How does a small protein grip a surface that mixes greasy side chains with charges and polar backbone? Burying hydrocarbon is favorable, but every polar group stripped of water needs a new partner. That is the problem posed here by a bacterial 5-formyltetrahydrofolate cyclo-ligase.

The target sequence is: MRYGRLVAFEEMQPIDLVVVGCVAVSRDGGRTGKGAGFADLELGMLRQFGLVQADTPVVTTVHPVQIVADRQLPMLAHDWSLTWIVTPDEALTTQCDRMQPVGIEWNHIRPEQWRAIPALRALRPEC

The starting binder, a minibinder of 87 residues, is: MEVKSIYVFDGENIYEIDSKDELKQYLKKIKKLDDEEVKEIIKESEIEIIFIPENLVTKVFKFNVRLALIIRSNNIPFIAIFILKKQ

The predicted pose of the binder on its target:
């Protein structure tokens, strides 16, 4: 009968490690995924609430064929970089020199993201 | 297997799930997955290991870890499950 408990972001405990899915990754910490930027937006929301920090490890699990050359993956200001890449045989630290996002990038939220994440409206600063 | 905390965000709601059994019920009742789909997603010990090879776990989880669970998209179950471990 129990499906877990509904909580607000303010009720969550801080997160020690994030794992995200990726289609392609690079050793300089770049990534691209299937979710059209939703994971990065969700991480920004967590950052806004202090549930993740700039130094929180961000890990992906991929096969070696998904690792591409440095600088091939476009990274926007609101994209979260990887700190670790894990394959079946090894775990690699990335050589990332980007700063992680500090919160939600409000000006880059697309209309479909606003519709899919109603919680964003409650978080929007009043102008 | 003992799971400390799992947070699942679906764009609207956050569910705090405190056990493997609660996760199974969440997948069945909320995500409407059948028993075979749930079993495939949740292999008891292998879920914790499949994402990270056993011989590399110490390099990744040498710190105190609480669960970060990101289920993205409608109807595509991708679950990252962490076991909270205390130093």
């Amino acid at each position: 009968m129990r499906y877990g408990r509904l909580v607000a972001f303010e009720e969550m405990q801080p997160i020690d490690l994030v794992v995200v899915g990726c289609v392609a990754v690079s050793r300089d910490g770049g990534r691209t995924g299937k979710g059209a930027g939703f994971a990065d937006l969700e991480l920004g929301m967590l950052r806004q609430f202090g549930l993740v920090q700039a130094d929180t490890p961000v890990v992906t699990t991929v096969h070696p064929v998904q690792i591409v050359a440095d600088r091939q993956l476009p990274m926007l200001a609101h994209d979260w970089s990887l700190t670790w890449i894990v394959t079946p045989d090894e775990a690699l630290t990335t050589q990332c020199d980007r700063m992680q996002p500090v919160g939600i990038e409000w000006n880059h939220i697309r209309p479909e993201q606003w519709r899919a994440i109603p919680a964003l409206r409650a978080l929007r600063p009043e102008c | 297997m003992e799971v400390k905390s799992i947070y699942v965000f679906d764009g609207e709601n956050i569910y705090e799930i405190d056990s493997k059994d609660e996760l199974k019920q969440y997948l069945k009742k909320i995500k409407k997955l059948d028993d075979e789909e749930v079993k495939e997603i949740i292999k008891e010990s292998e879920i914790e290991i499949i994402f990270i090879p056993e011989n590399l776990v110490t390099k990744v989880f040498k710190f105190n870890v609480r669960l970060a669970l990101i289920i993205r998209s409608n109807n595509i179950p991708f679950i990252a499950i962490f076991i909270l471990k205390k130093q």

All structures and binding effects here come from computation, not measurement. Each design makes replacements in the best binder so far, the working design, and is compared with it.

The starting binder has no reliable pose, so F82, on its fourth strand, has no known partner. In which direction does F82Q push predicted binding?

Result: Nowhere; it stays about level. Exchanging the ring for an amide leaves the pose unresolved, and we keep the starting binder.

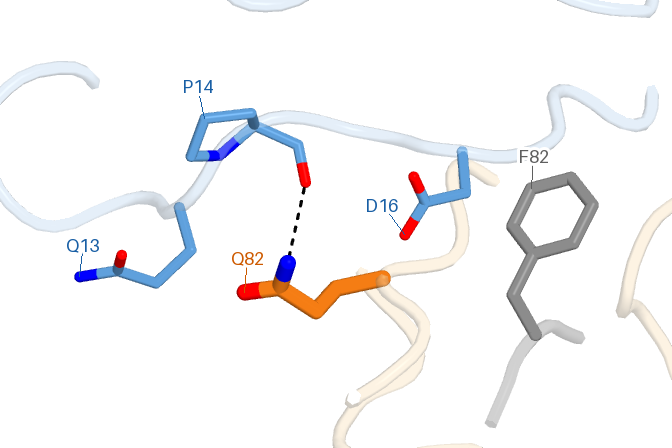
F82Q near target Q13, P14 and D16, with the old binder laid onto the new pose, the old side chain gray, the new orange and target residues blue. Here and below, any dashes link polar atoms that lie close in one sampled model; only those that persist from model to model count as bonds in the text.

Binder D10 sits in a loop, also without assignable contacts. If D10L were made, would predicted binding suffer?

Result: Yes, it would. Aspartate often stabilizes turns, which leucine may do less well, but without a dependable pose that is conjecture.

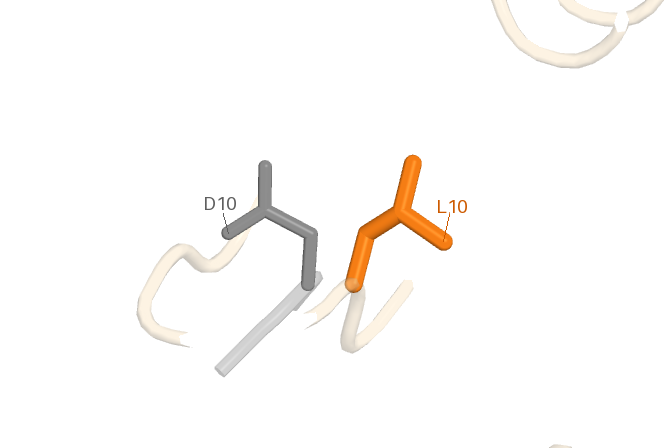
D10L, with no target residue close enough to draw.

Binder E16 lies on the second strand and E22 in the first helix, their partners unknown. How would E16R+E22Y change engagement with the target?

Result: It weakens predicted engagement. Two negative charges go and a positive one arrives, but the placement stays uncertain and neither replacement can be singled out.

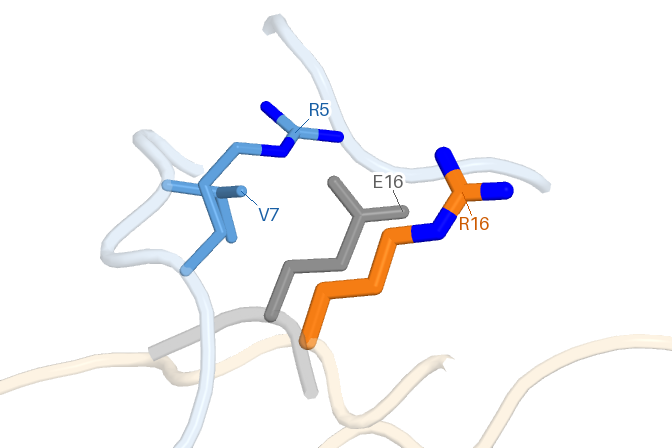
E16R beside target R5 and V7.

Binder L56, in the third helix, is as unplaced as E22. How should E22Y+L56W rank against the working design?

Result: Below it in predicted binding, again with no trustworthy pose. Both losing pairs share E22Y, which makes it a suspect, though it is never tried alone.

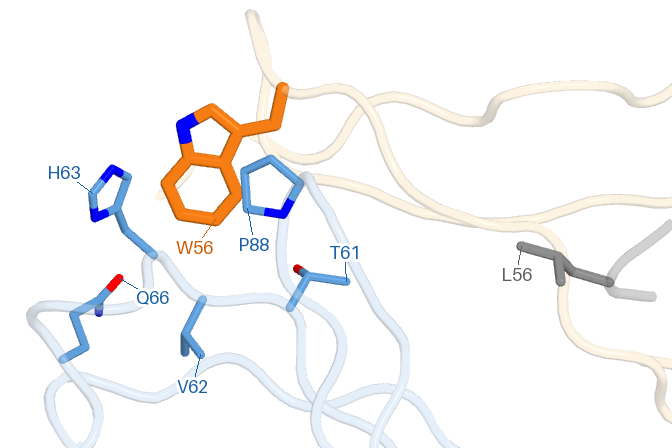
L56W near target T61, V62, H63, Q66 and P88, with the old binder laid onto the new pose.

Binder I17, on the second strand, likewise has no established contact. Should I17F be considered a gain-of-binding variant?

Result: Yes, it gains predicted binding, and a credible pose appears. F17 rests against target Y3 and G4. A flat ring plausibly suits a neighboring tyrosine and the backbone that glycine leaves exposed. I17F enters the working design.

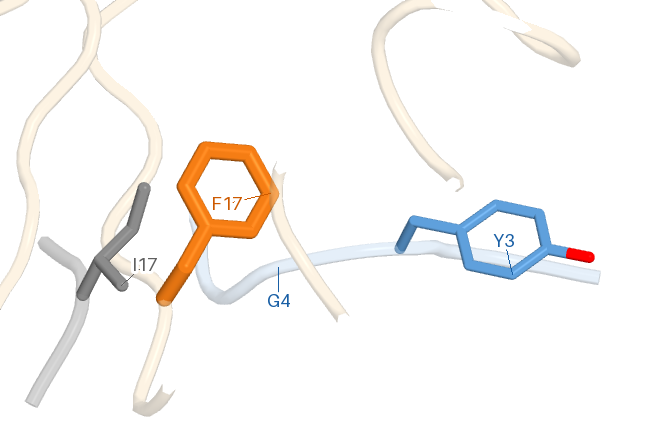
I17F beside target Y3 and G4.

Binder F61, in a loop, lies against target D16, L17 and P57. In which direction does F61A push predicted binding?

Result: Upward. A61 only grazes target D16, but binder I52, P53 and L56 now reach target L17, A91 and P57, respectively. The bulky ring may have kept those neighbors from settling. F61A is carried forward.

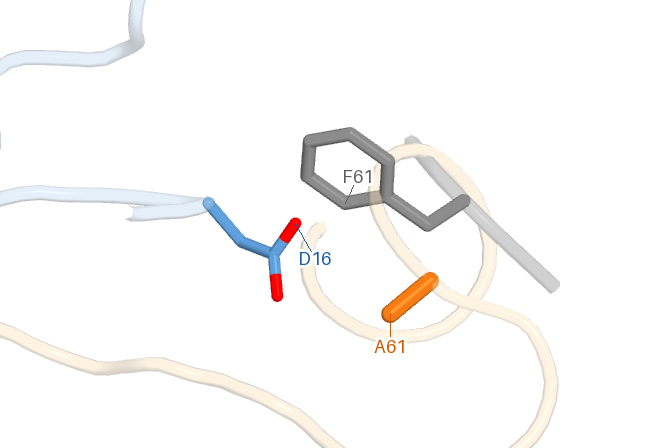
F61A near target D16, with the old binder laid onto the new pose.

Binder F51, in the second helix, touches target T61. If F51V were made, would predicted binding suffer?

Result: Yes, it would. Valine still meets target T61, and binder A61 presses closer to target D16, but the contacts just gained by binder I52, P53 and L56 vanish. The larger side chain probably helps seat this whole stretch.

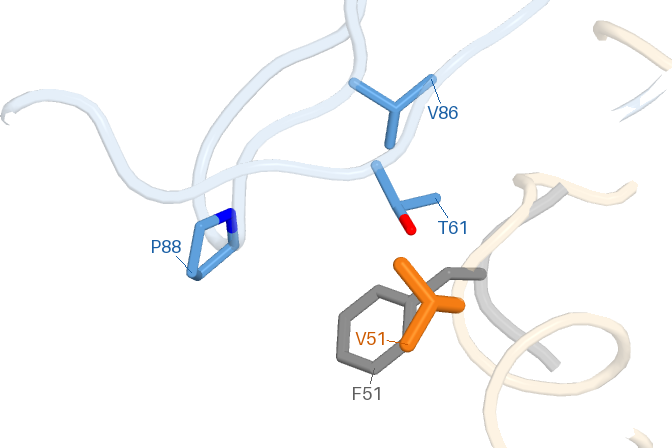
F51V near target T61, V86 and P88.

Binder K59, in the third helix, has no lasting target contact, while L67, on the third strand, touches target L17. How would K59S+L67I change engagement?

Result: It strengthens predicted engagement. S59 stays unengaged, I67 keeps target L17, and binder V65 gains target D16. Isoleucine branches near the backbone and favors strands, which may help, although the credit cannot be divided. Both replacements join the working design.

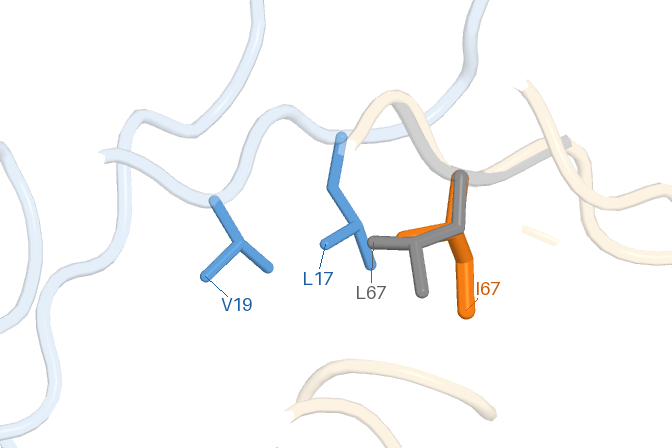
L67I beside target L17 and V19.

Binder N55, in the third helix, brushes target W84. Binder A68, on the third strand, nestles against target I15 and V18 and forms backbone hydrogen bonds with target L17 and V19. How should N55E+A68G rank?

Result: About level with the working design in predicted binding, so neither is kept. G68 retains the hydrogen bonds but loses the packing, while E55 leans more fully on target W84. A loss and a gain may be cancelling.

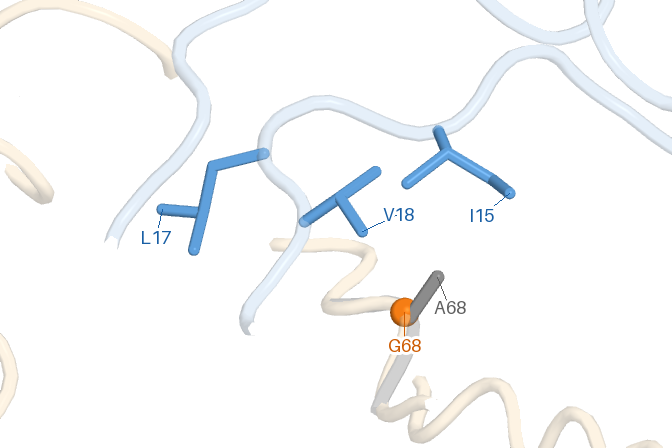
A68G beside target I15, L17 and V18.

Binder D34 occupies a loop with no persistent target contact. Should D34S be considered a gain-of-binding variant?

Result: No, predicted binding is essentially neutral. Serine finds no partner either, so the charge here seems to matter little. D34 stays.

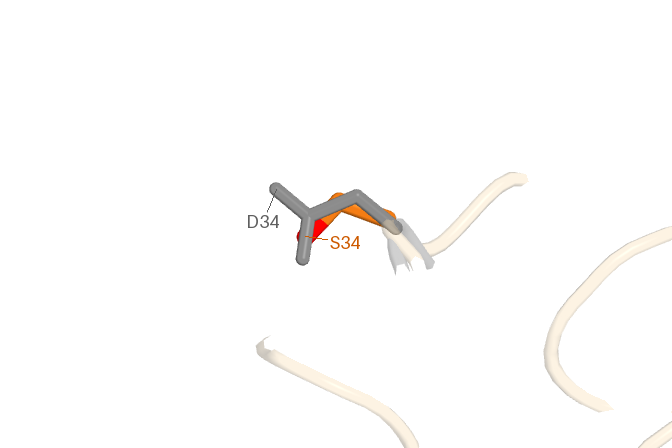
D34S, with no target residue close enough to draw.

Return to binder A68, whose methyl group meets target I15 and V18. In which direction does A68G alone push predicted binding?

Result: Sharply downward. The backbone bonds survive, but the methyl contacts go, and binder F51 and P53 lose target V86 and W84, respectively. Binder Y26 gains target Y3 and binder R66 forms a salt bridge with target D16, to no avail. Glycine probably leaves a cavity and loosens the strand. N55E may have offset this earlier, though it is never tested alone.

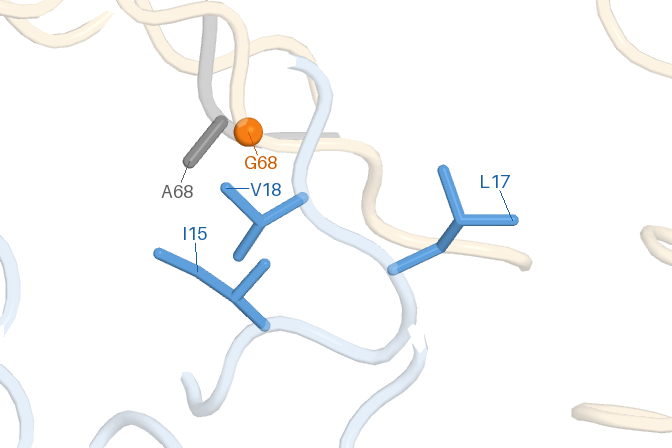
A68G alone, near target I15, L17 and V18.

Binder Q25, in the first helix, touches target Y3, and A68 still meets target I15 and V18. If Q25L+A68G were made, would predicted binding suffer?

Result: Yes, severely. L25 keeps target Y3, but G68 again holds only its backbone bonds, and binder F51 loses target V86. Leucine apparently offers no compensation for the missing methyl.

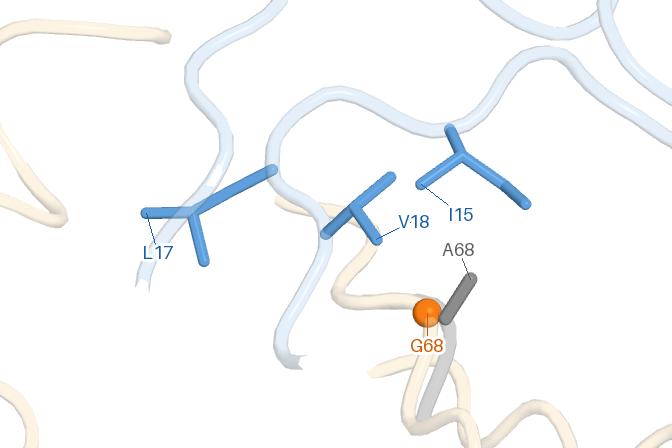
A68G in the Q25L+A68G design, near target I15, L17 and V18.

Now take binder Q25, against target Y3, by itself. How would Q25L change engagement?

Result: It leaves predicted engagement about unchanged and is not adopted. Leucine touches the same tyrosine, while binder R72 loses target F38. Either side chain seems adequate, which points to A68G as the cause of the pair's loss.

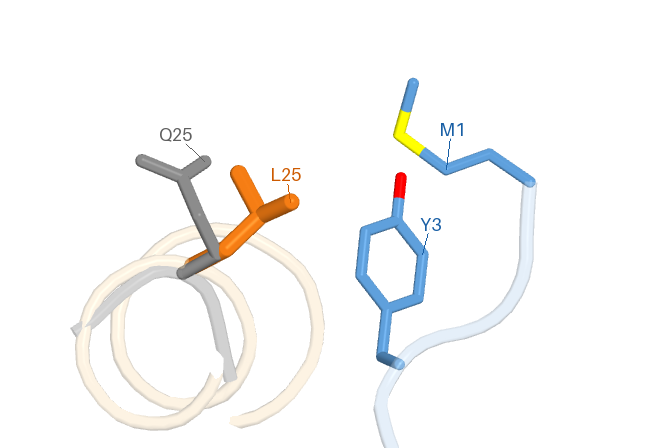
Q25L near target M1 and Y3.

Binder R66, on the third strand, lies along target Q13 and makes backbone hydrogen bonds with target D16 and L17. How should R66Y rank?

Result: Below the working design in predicted binding. The hydrogen bonds persist, but the Q13 contact disappears. Binder L56 gains target V59, whereas binder E48, F51 and I52 lose target V19, V86 and L17, respectively. Flexible, positive arginine may suit this polar spot near an aspartate better than a rigid ring does.

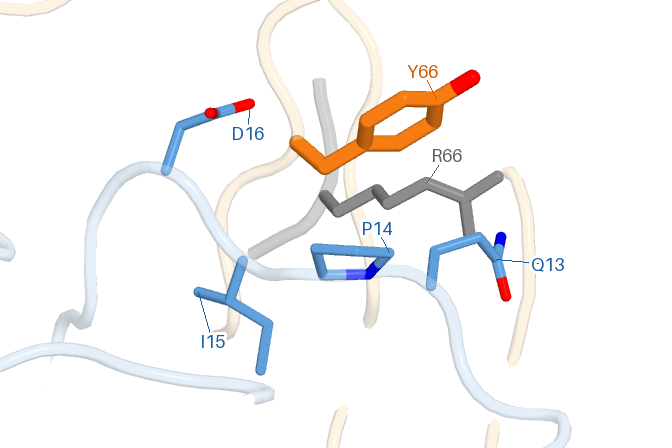
R66Y beside target Q13, P14, I15 and D16.

Binder I14, on the second strand, pairs its backbone with target V7 and contacts target V7, F9 and M12. Should I14L be considered a gain-of-binding variant?

Result: No, predicted binding is about neutral. Leucine keeps all this and adds target A8, while binder E16 gains target V7. The patch seems to accept either isomer, so extra contacts need not mean a better design. I14 remains.

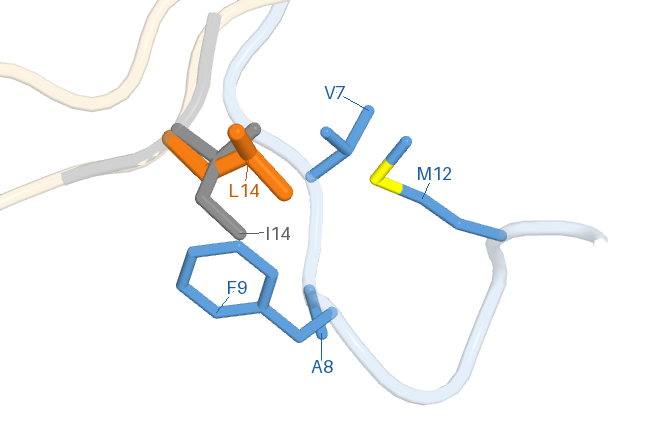
I14L among target V7, A8, F9 and M12.

Binder P77, in a loop, touches target F38, A116 and I117. In which direction does P77F push predicted binding?

Result: Nowhere appreciable, so P77 stays. Phenylalanine retains only target F38. Its larger surface may make up for the lost partners, but the contacts do not settle this.

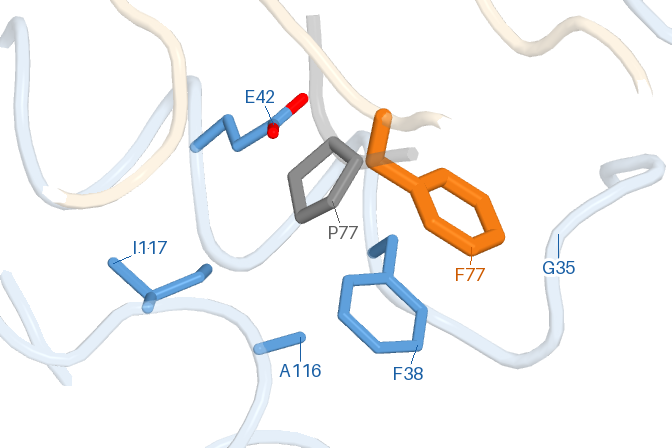
P77F near target G35, F38, E42, A116 and I117.

The best design overall carries I17F+K59S+F61A+L67I. It ranks far above the start in predicted binding, with a confidently modelled interface.

Its sequence is: MEVKSIYVFDGENIYEFDSKDELKQYLKKIKKLDDEEVKEIIKESEIEIIFIPENLVTSVAKFNVRIALIIRSNNIPFIAIFILKKQ

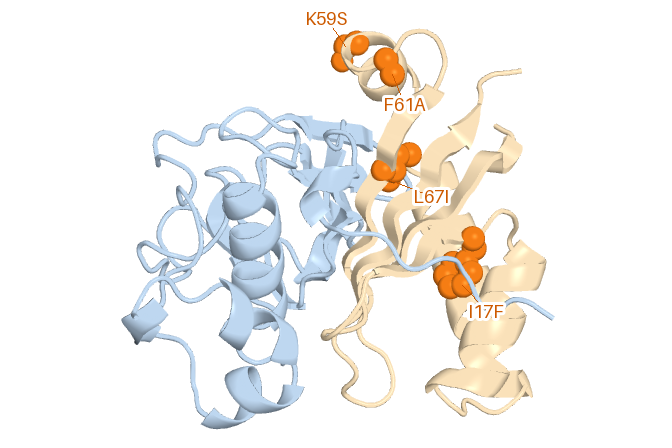
The final complex, with the target pale blue, the binder pale orange and the side chains that differ from the start as orange spheres.

What, then, does this target want? The predictions favor backbone pairing reinforced by fitted hydrophobic side chains. Binder positions 66 to 70 hydrogen-bond along target D16 to V19, with arginine preferred to tyrosine at 66, isoleucine (introduced with K59S) at 67, and alanine filling the space at 68. Binder positions 14 and 16 pair with target V7 and R5, with isoleucine or leucine at 14 and a glutamate at 16 that forms a salt bridge with that arginine.

Around these strands, the predictions favor an aromatic ring at binder 17 against target Y3 and G4, a large hydrophobe at 51 against target T61 and V86, and a small residue at 61, apparently letting binder I52, P53 and L56 settle. Binder positions 25, 34 and 77 tolerate the alternatives tried. The predictions argue against bulk at 61, shrinking 51, tyrosine at 66 and, most strongly, glycine at 68, which is tolerated only alongside N55E.